The surface covered here is one face of the cyclic-phosphate processing receiver domain-containing protein from a Chlamydiota bacterium. A helix studded with acidic and basic side chains lies beside loops that carry exposed tryptophans, and the chain's aromatic tail closes the far edge. The binder is an antibody Fv, and its heavy and light chains share this face.

Target sequence: MRVLFLDDSTERIERAYEHFDNDDLVVAVSAPSAINELSKGAFDLVMLDHDLGGETWVESDREDCGMEVVRWIVRNLPKIGRVVVHSWNTVAAPVMVEELMKAGYDARYEFFNG

Starting design: VH: QVQLQESGPGLVKPSETLSLTCTVSGGSISISYDLWGWIRQPPGKGLEWIGSILASGVTNYNPSLKSRVTISVDTSKNQFSLKMNSMTAADTAVYYCARIVVGAEEVELLEKQGDENYWGQGTLVTVSS VL: QSALTQPPSVSGAPGQRVAISCTGSSANIGSRNSVHWYQQLPRTAPKLLIYGNDKRPSGVPDRFSGSQSGTSASLVITGLQPEDEADYFCQSLDDFDYAIVFGTGTKVTVL

Predicted starting complex, target first:
Amino acid sequence: MRVLFLDDSTERIERAYEHFDNDDLVVAVSAPSAINELSKGAFDLVMLDHDLGGETWVESDREDCGMEVVRWIVRNLPKIGRVVVHSWNTVAAPVMVEELMKAGYDARYEFFNG
Amino acid sequence: QVQLQESGPGLVKPSETLSLTCTVSGGSISISYDLWGWIRQPPGKGLEWIGSILASGVTNYNPSLKSRVTISVDTSKNQFSLKMNSMTAADTAVYYCARIVVGAEEVELLEKQGDENYWGQGTLVTVSS
Amino acid sequence: QSALTQPPSVSGAPGQRVAISCTGSSANIGSRNSVHWYQQLPRTAPKLLIYGNDKRPSGVPDRFSGSQSGTSASLVITGLQPEDEADYFCQSLDDFDYAIVFGTGTKVTVL
């Protein structure tokens, strides 16, 4: 699979490398970086964190959060197989999934632990 | 004002399934962003997180227990439940249901609502023949 | 998954200061995850004592304080009182396992 993994946690990124060791894994540590990768080509799986910069419950109107990536996806409709939101932010994550599903994507909320 | 109360059998035979229910009162699971969870404490020992669930049904489990644990929620009854298969003597513990604390922001919201209760009273589950 | 390490016990006379360490790793406390503390009185459920490293819920006296640095956290009790005799547990998130982790627990004895 070709996988985009958005997270700025070193430990979750290392877990992603272990889990996707036989896949084409692209890691992004910021919303602008993830959007850049999405604009270049299709992904089979996109995995999104919301809270970038290491805090819980980041405001969703920030330019550097998972919701900014969701807003870009909804506007531009890139080719994505499915989306998984993997965030401790239990307020933002359901909203991200809801917006993606409204746009026609196969999206779900999962706590990524292997 | 939220209260959590565990219910279920206090005695389970080896190899059988534990089934516990947490009843939430003084608040609503269905409109909550809280992470509802199960935590256990063997007698005289520390706390172990078993797993948690959101009102939507999204679950997260302790990796060491995941293969034999199922957590479910029934928002119409304002309840969430634990099933744990293949019980052994090592599973003897006090089992707590709880509102899991993740970050400061959730606590500050609950503080503004005057809500300070995070844990049930706990129920002792003994695994014995 | 590993527990956060706490000393098994600490003690002090009434009025004294005690400190409880909570040592984790880069996967939990060191990943900028908040540390929370619980007080467990004998034969009772734990109660939230400190959240977000250093914040107190309503009703918790200001003689309880918390801090976090690097991969460790600390709970300090000043003006130790007999009712502070309890078990104390830290809690954080583990980013590698995407899990909730608790400390091993510390019994505070008031002499």

Numbering runs sequentially along each chain. The light chain mostly covers the target helix, from Glu11 to Glu18, while the heavy chain leans on target Trp57, Trp88, Thr90 and the tail around Phe111. Every structure and binding effect described here is a computer prediction; none has been measured at the bench. The starting design is the first reference.

## Variant 1: heavy-chain 102 and 103

Two neighbours in CDR-H3 change: heavy-chain valine 102 to threonine and glycine 103 to lysine. Val102 packs against target Trp88; Gly103 makes no lasting contact. Computed binding goes up, and this variant becomes the reference. Thr102 still rests on Trp88, while Lys103 forms a salt bridge with target Asp51, hydrogen-bonds to the backbone of Thr56 and packs against Thr56, Trp57 and Trp88. The new charge pairing probably helps, though the two substitutions are not separated.

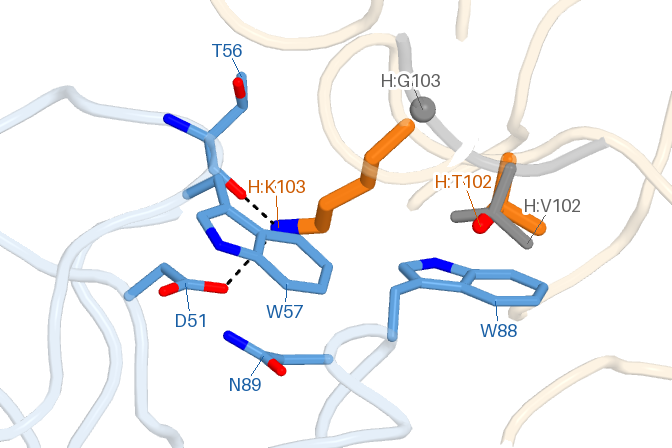
In this close-up of heavy-chain valine 102 to threonine and glycine 103 to lysine, the old side chains are gray, the new ones orange, and target residues, including Asp51, Thr56, Trp57 and Trp88, blue. Throughout, dashed lines are the polar contacts of just the one model drawn; some don't hold up in repeat predictions, and the text doesn't count them.

## Variant 2: heavy-chain 104 and 106

Further along CDR-H3, heavy-chain alanine 104 goes to glycine and glutamate 106 to glutamine. Ala104 has no lasting target contact, and Glu106 only grazes target Trp88 and Thr90. The pair is expected to enhance affinity, and it is carried forward as the reference. Neither new residue gains a steady contact, so the interface does not explain the gain. Light-chain Arg32 no longer sits close to the like-charged target Arg12, but whether that matters is unclear.

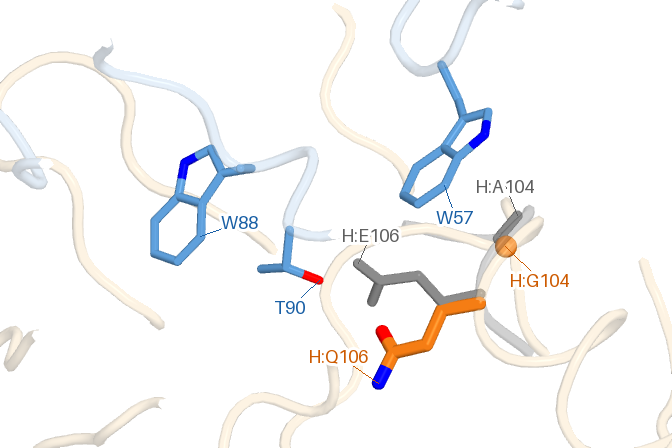
Heavy-chain alanine 104 to glycine and glutamate 106 to glutamine, with target Trp57, Trp88 and Thr90.

## Variant 3: light-chain 98

A single substitution in CDR-L3 takes light-chain tyrosine 98 to aspartate. Tyr98 lies broadly over target Arg12, Ser87, Trp88, Phe111, Phe112 and Asn113, and its side chain hydrogen-bonds to the backbone of His86 and Ser87. By the model, the aspartate variant is more likely to bind, and it replaces the reference. Asp98 forms a salt bridge with target Arg12, hydrogen-bonds to Trp88 and to the backbone of Phe112, and packs on both aromatics; its own backbone bonds to Asn113. Heavy-chain Tyr61, Pro63 and Lys66 also pick up contacts with Asn113. A negative charge facing Arg12 likely repays the lost aromatic area.

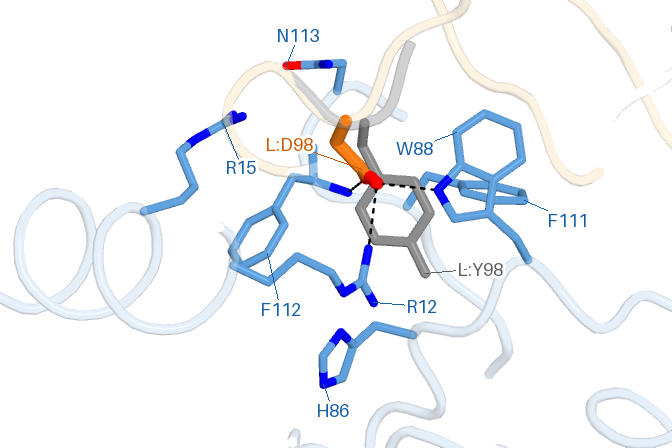
Light-chain tyrosine 98 to aspartate, with target Arg12, Trp88, Phe112 and Asn113 among the residues drawn.

## Variant 4: heavy-chain 102 and light-chain 98

Heavy-chain threonine 102 goes to valine, and light-chain aspartate 98 to tyrosine. In the reference, Thr102 packs on target Trp88, and Asp98 holds the Arg12 salt bridge and its hydrogen bonds. Computed binding goes down sharply, so the reference stays. Val102 now packs on Trp57; Tyr98 regains its broad aromatic contacts but loses the salt bridge. That loss probably accounts for part of the drop, since variant 3 tests the same exchange alone in the other direction; the share due to valine is unknown.

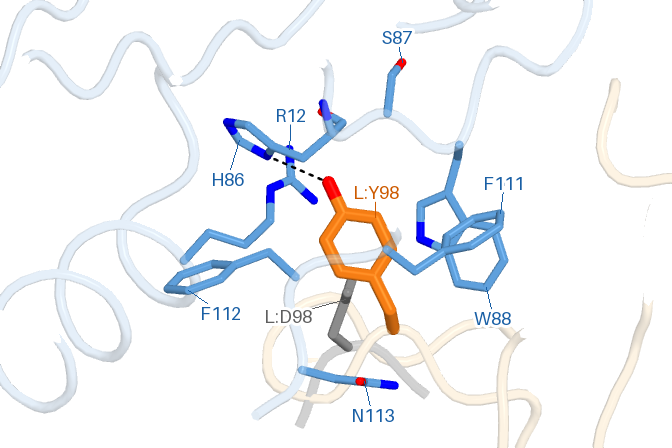
Light-chain aspartate 98 to tyrosine, with target Arg12, His86, Trp88 and Phe112 among the residues drawn.

## Variant 5: heavy-chain 102 and light-chain 100

Here heavy-chain threonine 102 becomes serine and light-chain isoleucine 100 becomes threonine. Both original residues pack on target Trp88. The combination is predicted to destabilize the complex by a large margin and is set aside. Ser102 hydrogen-bonds to Thr90 and to the backbone of Trp88, but Thr100 makes no lasting contact. Less nonpolar cover over Trp88 is a plausible cause, though the two substitutions cannot be told apart.

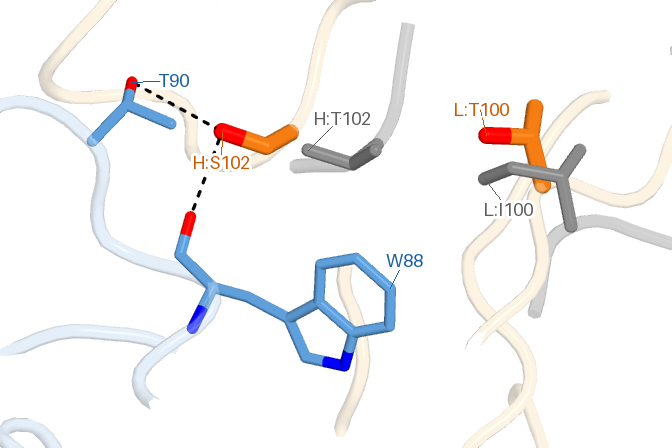
Heavy-chain threonine 102 to serine and light-chain isoleucine 100 to threonine, with target Trp88 and Thr90.

## Variant 6: heavy-chain 59 and light-chain 98

Heavy-chain threonine 59, in CDR-H2, goes to tyrosine, and light-chain aspartate 98 to glutamate. Thr59 makes only slight contact with target Phe111 and Gly114; Asp98 anchors to Arg12. The model expects much reduced affinity, and the reference is kept. Tyr59 packs on Gly114. Glu98 keeps the charge and its bonds to Phe112 and Asn113, but not the salt bridge to Arg12. The longer acid may suit this spot less well, though tyrosine 59 may also contribute.

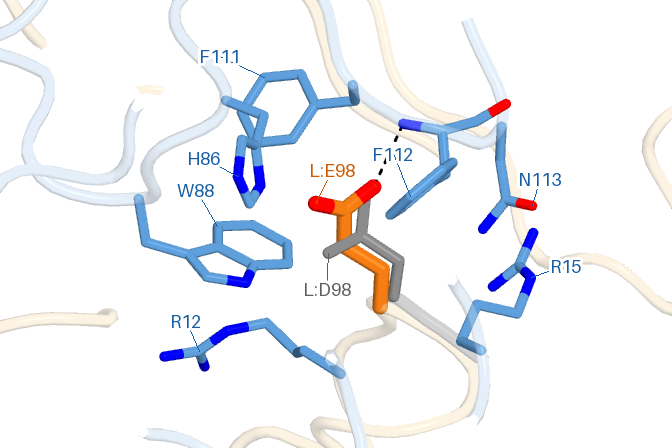
Light-chain aspartate 98 to glutamate, with target Arg12, Trp88, Phe111, Phe112 and Asn113 among the residues drawn.

## Variant 7: heavy-chain 58

Heavy-chain valine 58 to leucine is a lone substitution in CDR-H2, where valine packs on target Tyr109 and Phe111. This variant is far less likely to bind, by the model, and goes no further. Leu58 keeps both contacts and adds Glu110, so contacts alone do not explain the fall. The bulkier side chain may simply be too large here.

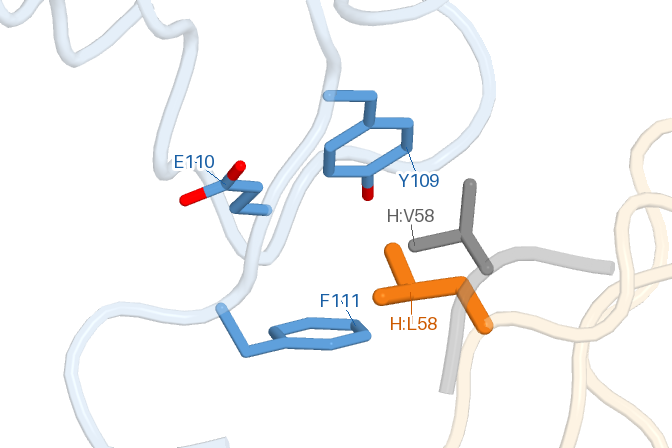
Heavy-chain valine 58 to leucine, with target Tyr109, Glu110 and Phe111.

## Variant 8: heavy-chain 35 and light-chain 93

Heavy-chain leucine 35, in CDR-H1, goes to asparagine, and light-chain leucine 93, in CDR-L3, to arginine. Both leucines pack on target Trp88, and Leu35 also touches Thr90. A large loss of computed binding follows, leaving the reference in place. The model gives no pose reliable enough to read new contacts from. Placing polar and charged groups where nonpolar ones met a tryptophan is a likely problem, but the blame cannot be divided.

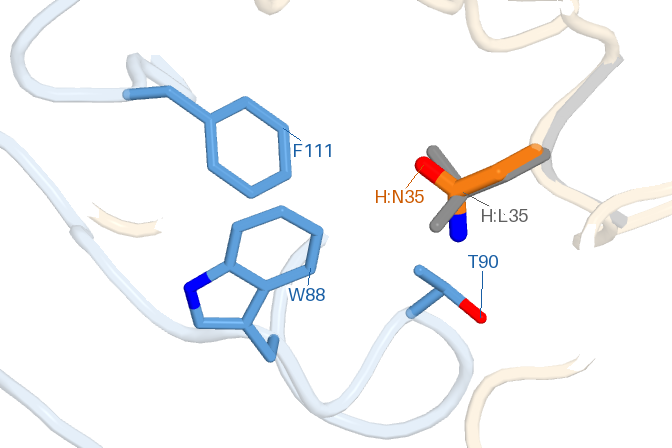
Heavy-chain leucine 35 to asparagine, laid onto the earlier design's pose, with target Trp88, Thr90 and Phe111.

## Variant 9: heavy-chain 102 and light-chain 98

Heavy-chain threonine 102, resting on target Trp88, goes to proline; light-chain aspartate 98, paired with Arg12, goes to tyrosine. The complex is predicted to be strongly destabilized, and the reference holds. Pro102 packs on Trp57 and Thr90, and Tyr98 spreads over the aromatics again without the salt bridge. Losing that charge pairing likely contributes; proline's own effect is not isolated.

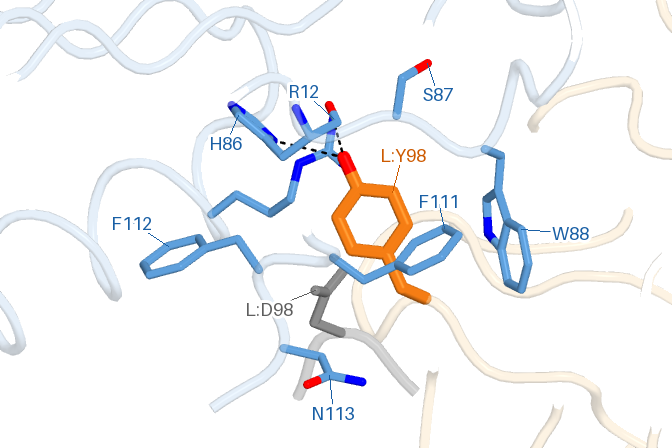
Light-chain aspartate 98 to tyrosine, with target Arg12, His86, Ser87 and Trp88 among the residues drawn.

## Variant 10: heavy-chain 60 and 106

Heavy-chain asparagine 60 goes to serine and glutamine 106 to leucine. Asn60 packs on target Phe111; in the current reference, Gln106 packs on Trp57 and hydrogen-bonds to Thr90. Computed binding goes down, plainly but not drastically, and the variant is dropped. Ser60 still touches Phe111, while Leu106 shifts to Val91. Heavy-chain Tyr61, Pro63 and Lys66 lose their contacts with Asn113. Leucine cannot replace glutamine's polar bond, which may matter, but serine 60 is not excluded as a cause.

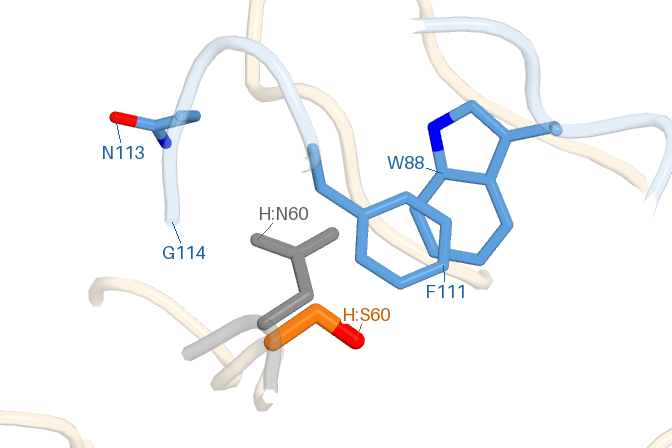
Heavy-chain asparagine 60 to serine, with target Trp88, Phe111, Asn113 and Gly114.

## Variant 11: light-chain 97

Light-chain aspartate 97, in CDR-L3, goes to tryptophan. Asp97 bonds through its backbone to target Arg15 and Asn113. Affinity is expected to be greatly reduced, so the substitution is not kept. Trp97 makes the same backbone bonds, and the listed contacts therefore do not explain the result. Losing a negative charge near Arg15 is one possible factor.

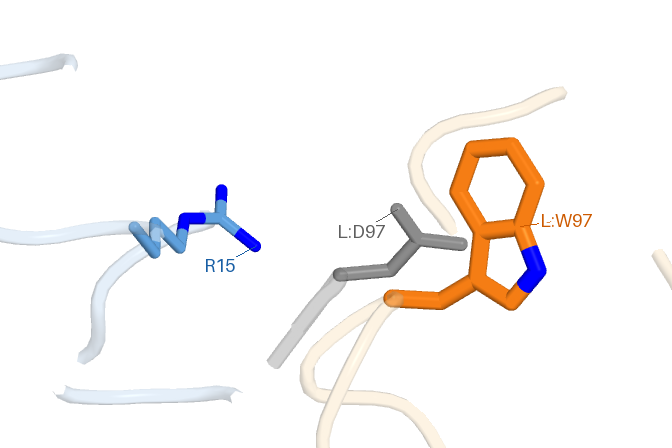
Light-chain aspartate 97 to tryptophan, with target Arg15.

## Variant 12: heavy-chain 58

Heavy-chain valine 58, packed on target Tyr109 and Phe111, goes to tyrosine. By the model, binding becomes much less likely, and the reference is unchanged. Tyr58 packs on Glu110, Phe111 and Gly114 and hydrogen-bonds to the backbone of Phe111 and Gly114, yet Tyr109 is no longer touched. As with leucine, excess size is the likeliest simple reading.

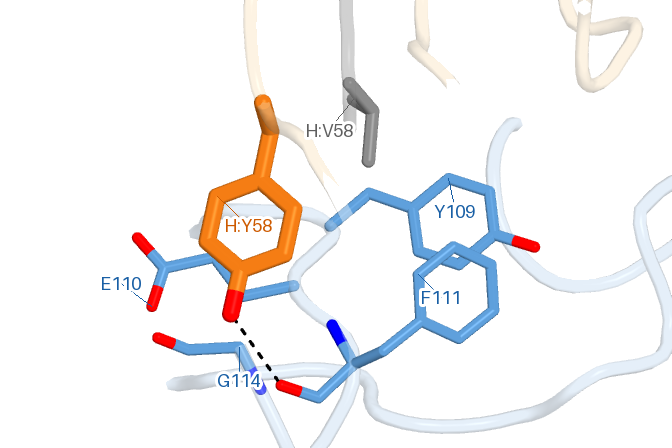
Heavy-chain valine 58 to tyrosine, with target Tyr109, Glu110, Phe111 and Gly114.

## Variant 13: heavy-chain 60 and light-chain 98

Heavy-chain asparagine 60, on target Phe111, goes to leucine, and light-chain aspartate 98, bound to Arg12, to methionine. The pair is predicted to weaken the complex severely and is discarded. Leu60 packs on Trp88 and Phe111; Met98 packs on Arg12 and three aromatics but forms no salt bridge or hydrogen bond. The missing charge is a probable factor, with leucine's part unresolved.

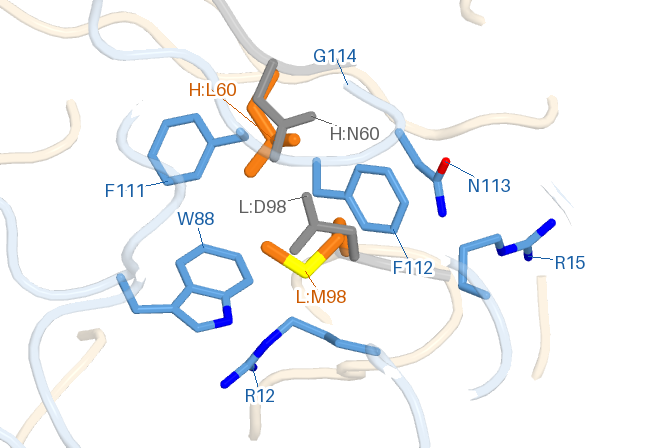
Heavy-chain asparagine 60 to leucine and light-chain aspartate 98 to methionine, with target Arg12, Trp88, Phe111 and Phe112 among the residues drawn.

## Variant 14: heavy-chain 106 and light-chain 96

Heavy-chain glutamine 106, bonded to target Thr90, goes to leucine. Light-chain phenylalanine 96, in CDR-L3, also goes to leucine; it packs on Glu11, Glu14, Arg15 and Glu18 of the target helix. A plain drop in computed binding results, and the reference remains. Leu106 packs on Val91, and Leu96 keeps only its backbone bond to Arg15. The smaller, non-aromatic residue probably covers the helix less well, but either substitution could be responsible.

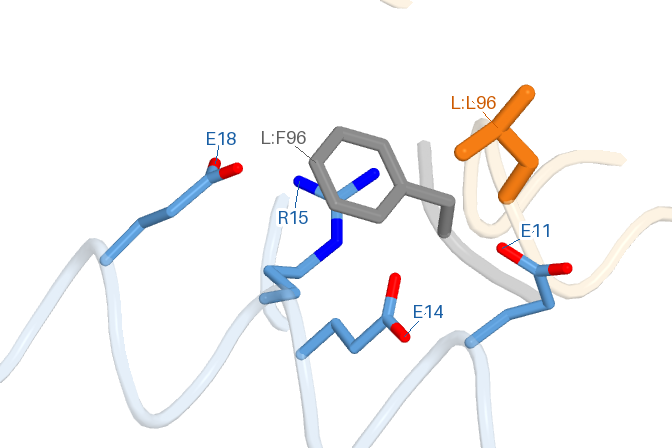
Light-chain phenylalanine 96 to leucine, with target Glu11, Glu14, Arg15 and Glu18.

## Variant 15: heavy-chain 54 and light-chain 96

Heavy-chain leucine 54, in CDR-H2, goes to alanine, and light-chain phenylalanine 96 to leucine. Leu54 packs on target Thr90 and Tyr109; Phe96 covers the helix. Computed affinity falls a long way, and neither substitution is retained. Ala54 makes no lasting contact, and Leu96 again keeps just the backbone bond to Arg15. Lost nonpolar packing at both sites fits the result, in unknown proportions.

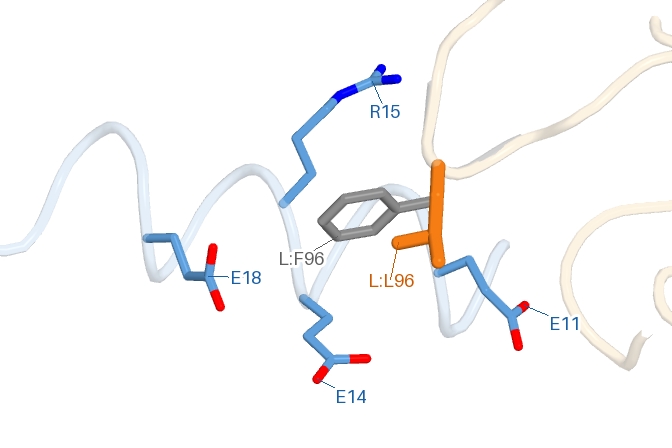
Light-chain phenylalanine 96 to leucine, with target Glu11, Glu14, Arg15 and Glu18, in the variant that also changes heavy-chain leucine 54.

## Variant 16: heavy-chain 54 and light-chain 32

Heavy-chain leucine 54 goes to glycine, and light-chain arginine 32, in CDR-L1, to threonine. Leu54 packs on target Thr90 and Tyr109, and the Arg32 side chain hydrogen-bonds to the backbone of Gly54. The model makes binding far less likely, and the reference stands. No trustworthy pose emerges, so the new contacts are unknown. Glycine offers no side chain to pack, a probable but unisolated cause.

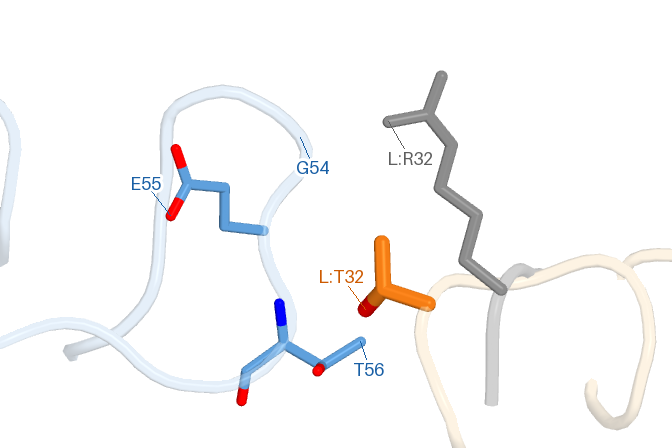
Light-chain arginine 32 to threonine, laid onto the earlier design's pose, with target Gly54, Glu55 and Thr56.

## What this target wants from a binder

The best design overall is variant 3, which also carries the substitutions of variants 1 and 2. Its computed binding is far better than the starting design's.

Final design: VH: QVQLQESGPGLVKPSETLSLTCTVSGGSISISYDLWGWIRQPPGKGLEWIGSILASGVTNYNPSLKSRVTISVDTSKNQFSLKMNSMTAADTAVYYCARIVTKGEQVELLEKQGDENYWGQGTLVTVSS VL: QSALTQPPSVSGAPGQRVAISCTGSSANIGSRNSVHWYQQLPRTAPKLLIYGNDKRPSGVPDRFSGSQSGTSASLVITGLQPEDEADYFCQSLDDFDDAIVFGTGTKVTVL

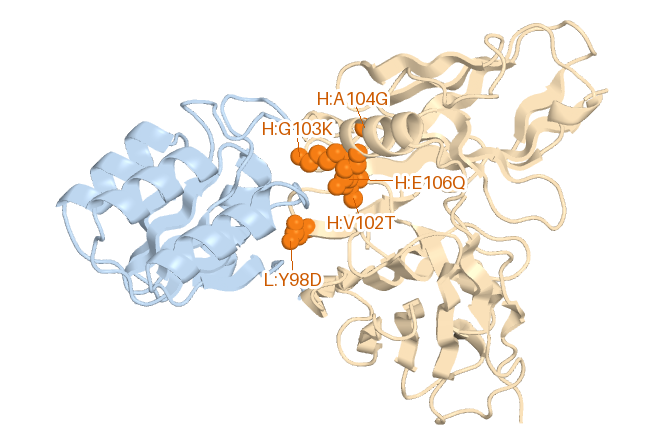
The whole final complex, with the target pale blue, the binder pale orange, and side chains that differ from the start shown as orange spheres.

The clearest lessons come from positions changed alone. At light-chain 98, the predictions favor aspartate, short and negative, against target Arg12; tyrosine does worse, and glutamate and methionine also fall, though each with a partner. At heavy-chain 58 they favor compact valine beside Tyr109 and Phe111, and both larger residues lose heavily. At light-chain 97 they favor keeping aspartate over tryptophan.

Elsewhere the evidence is shared between substitutions. Lysine at heavy-chain 103 looks useful for reaching Asp51, and threonine at 102 is the best choice seen in its company. Nonpolar side chains appear to suit heavy-chain 35 and 54 and light-chain 93 and 100, around Trp88, Thr90 and Tyr109. Phenylalanine at light-chain 96 seems to suit the helix, glutamine at heavy-chain 106 the Thr90 region, asparagine at heavy-chain 60 the tail, and arginine at light-chain 32 the Gly54 loop.

The predictions advise against extra bulk at heavy-chain 58, loss of the acid at light-chain 98, and, more tentatively, polar or shrunken replacements where leucines pack. They also warn that added contacts do not guarantee a gain: tyrosine 58 makes new hydrogen bonds and still falls far behind.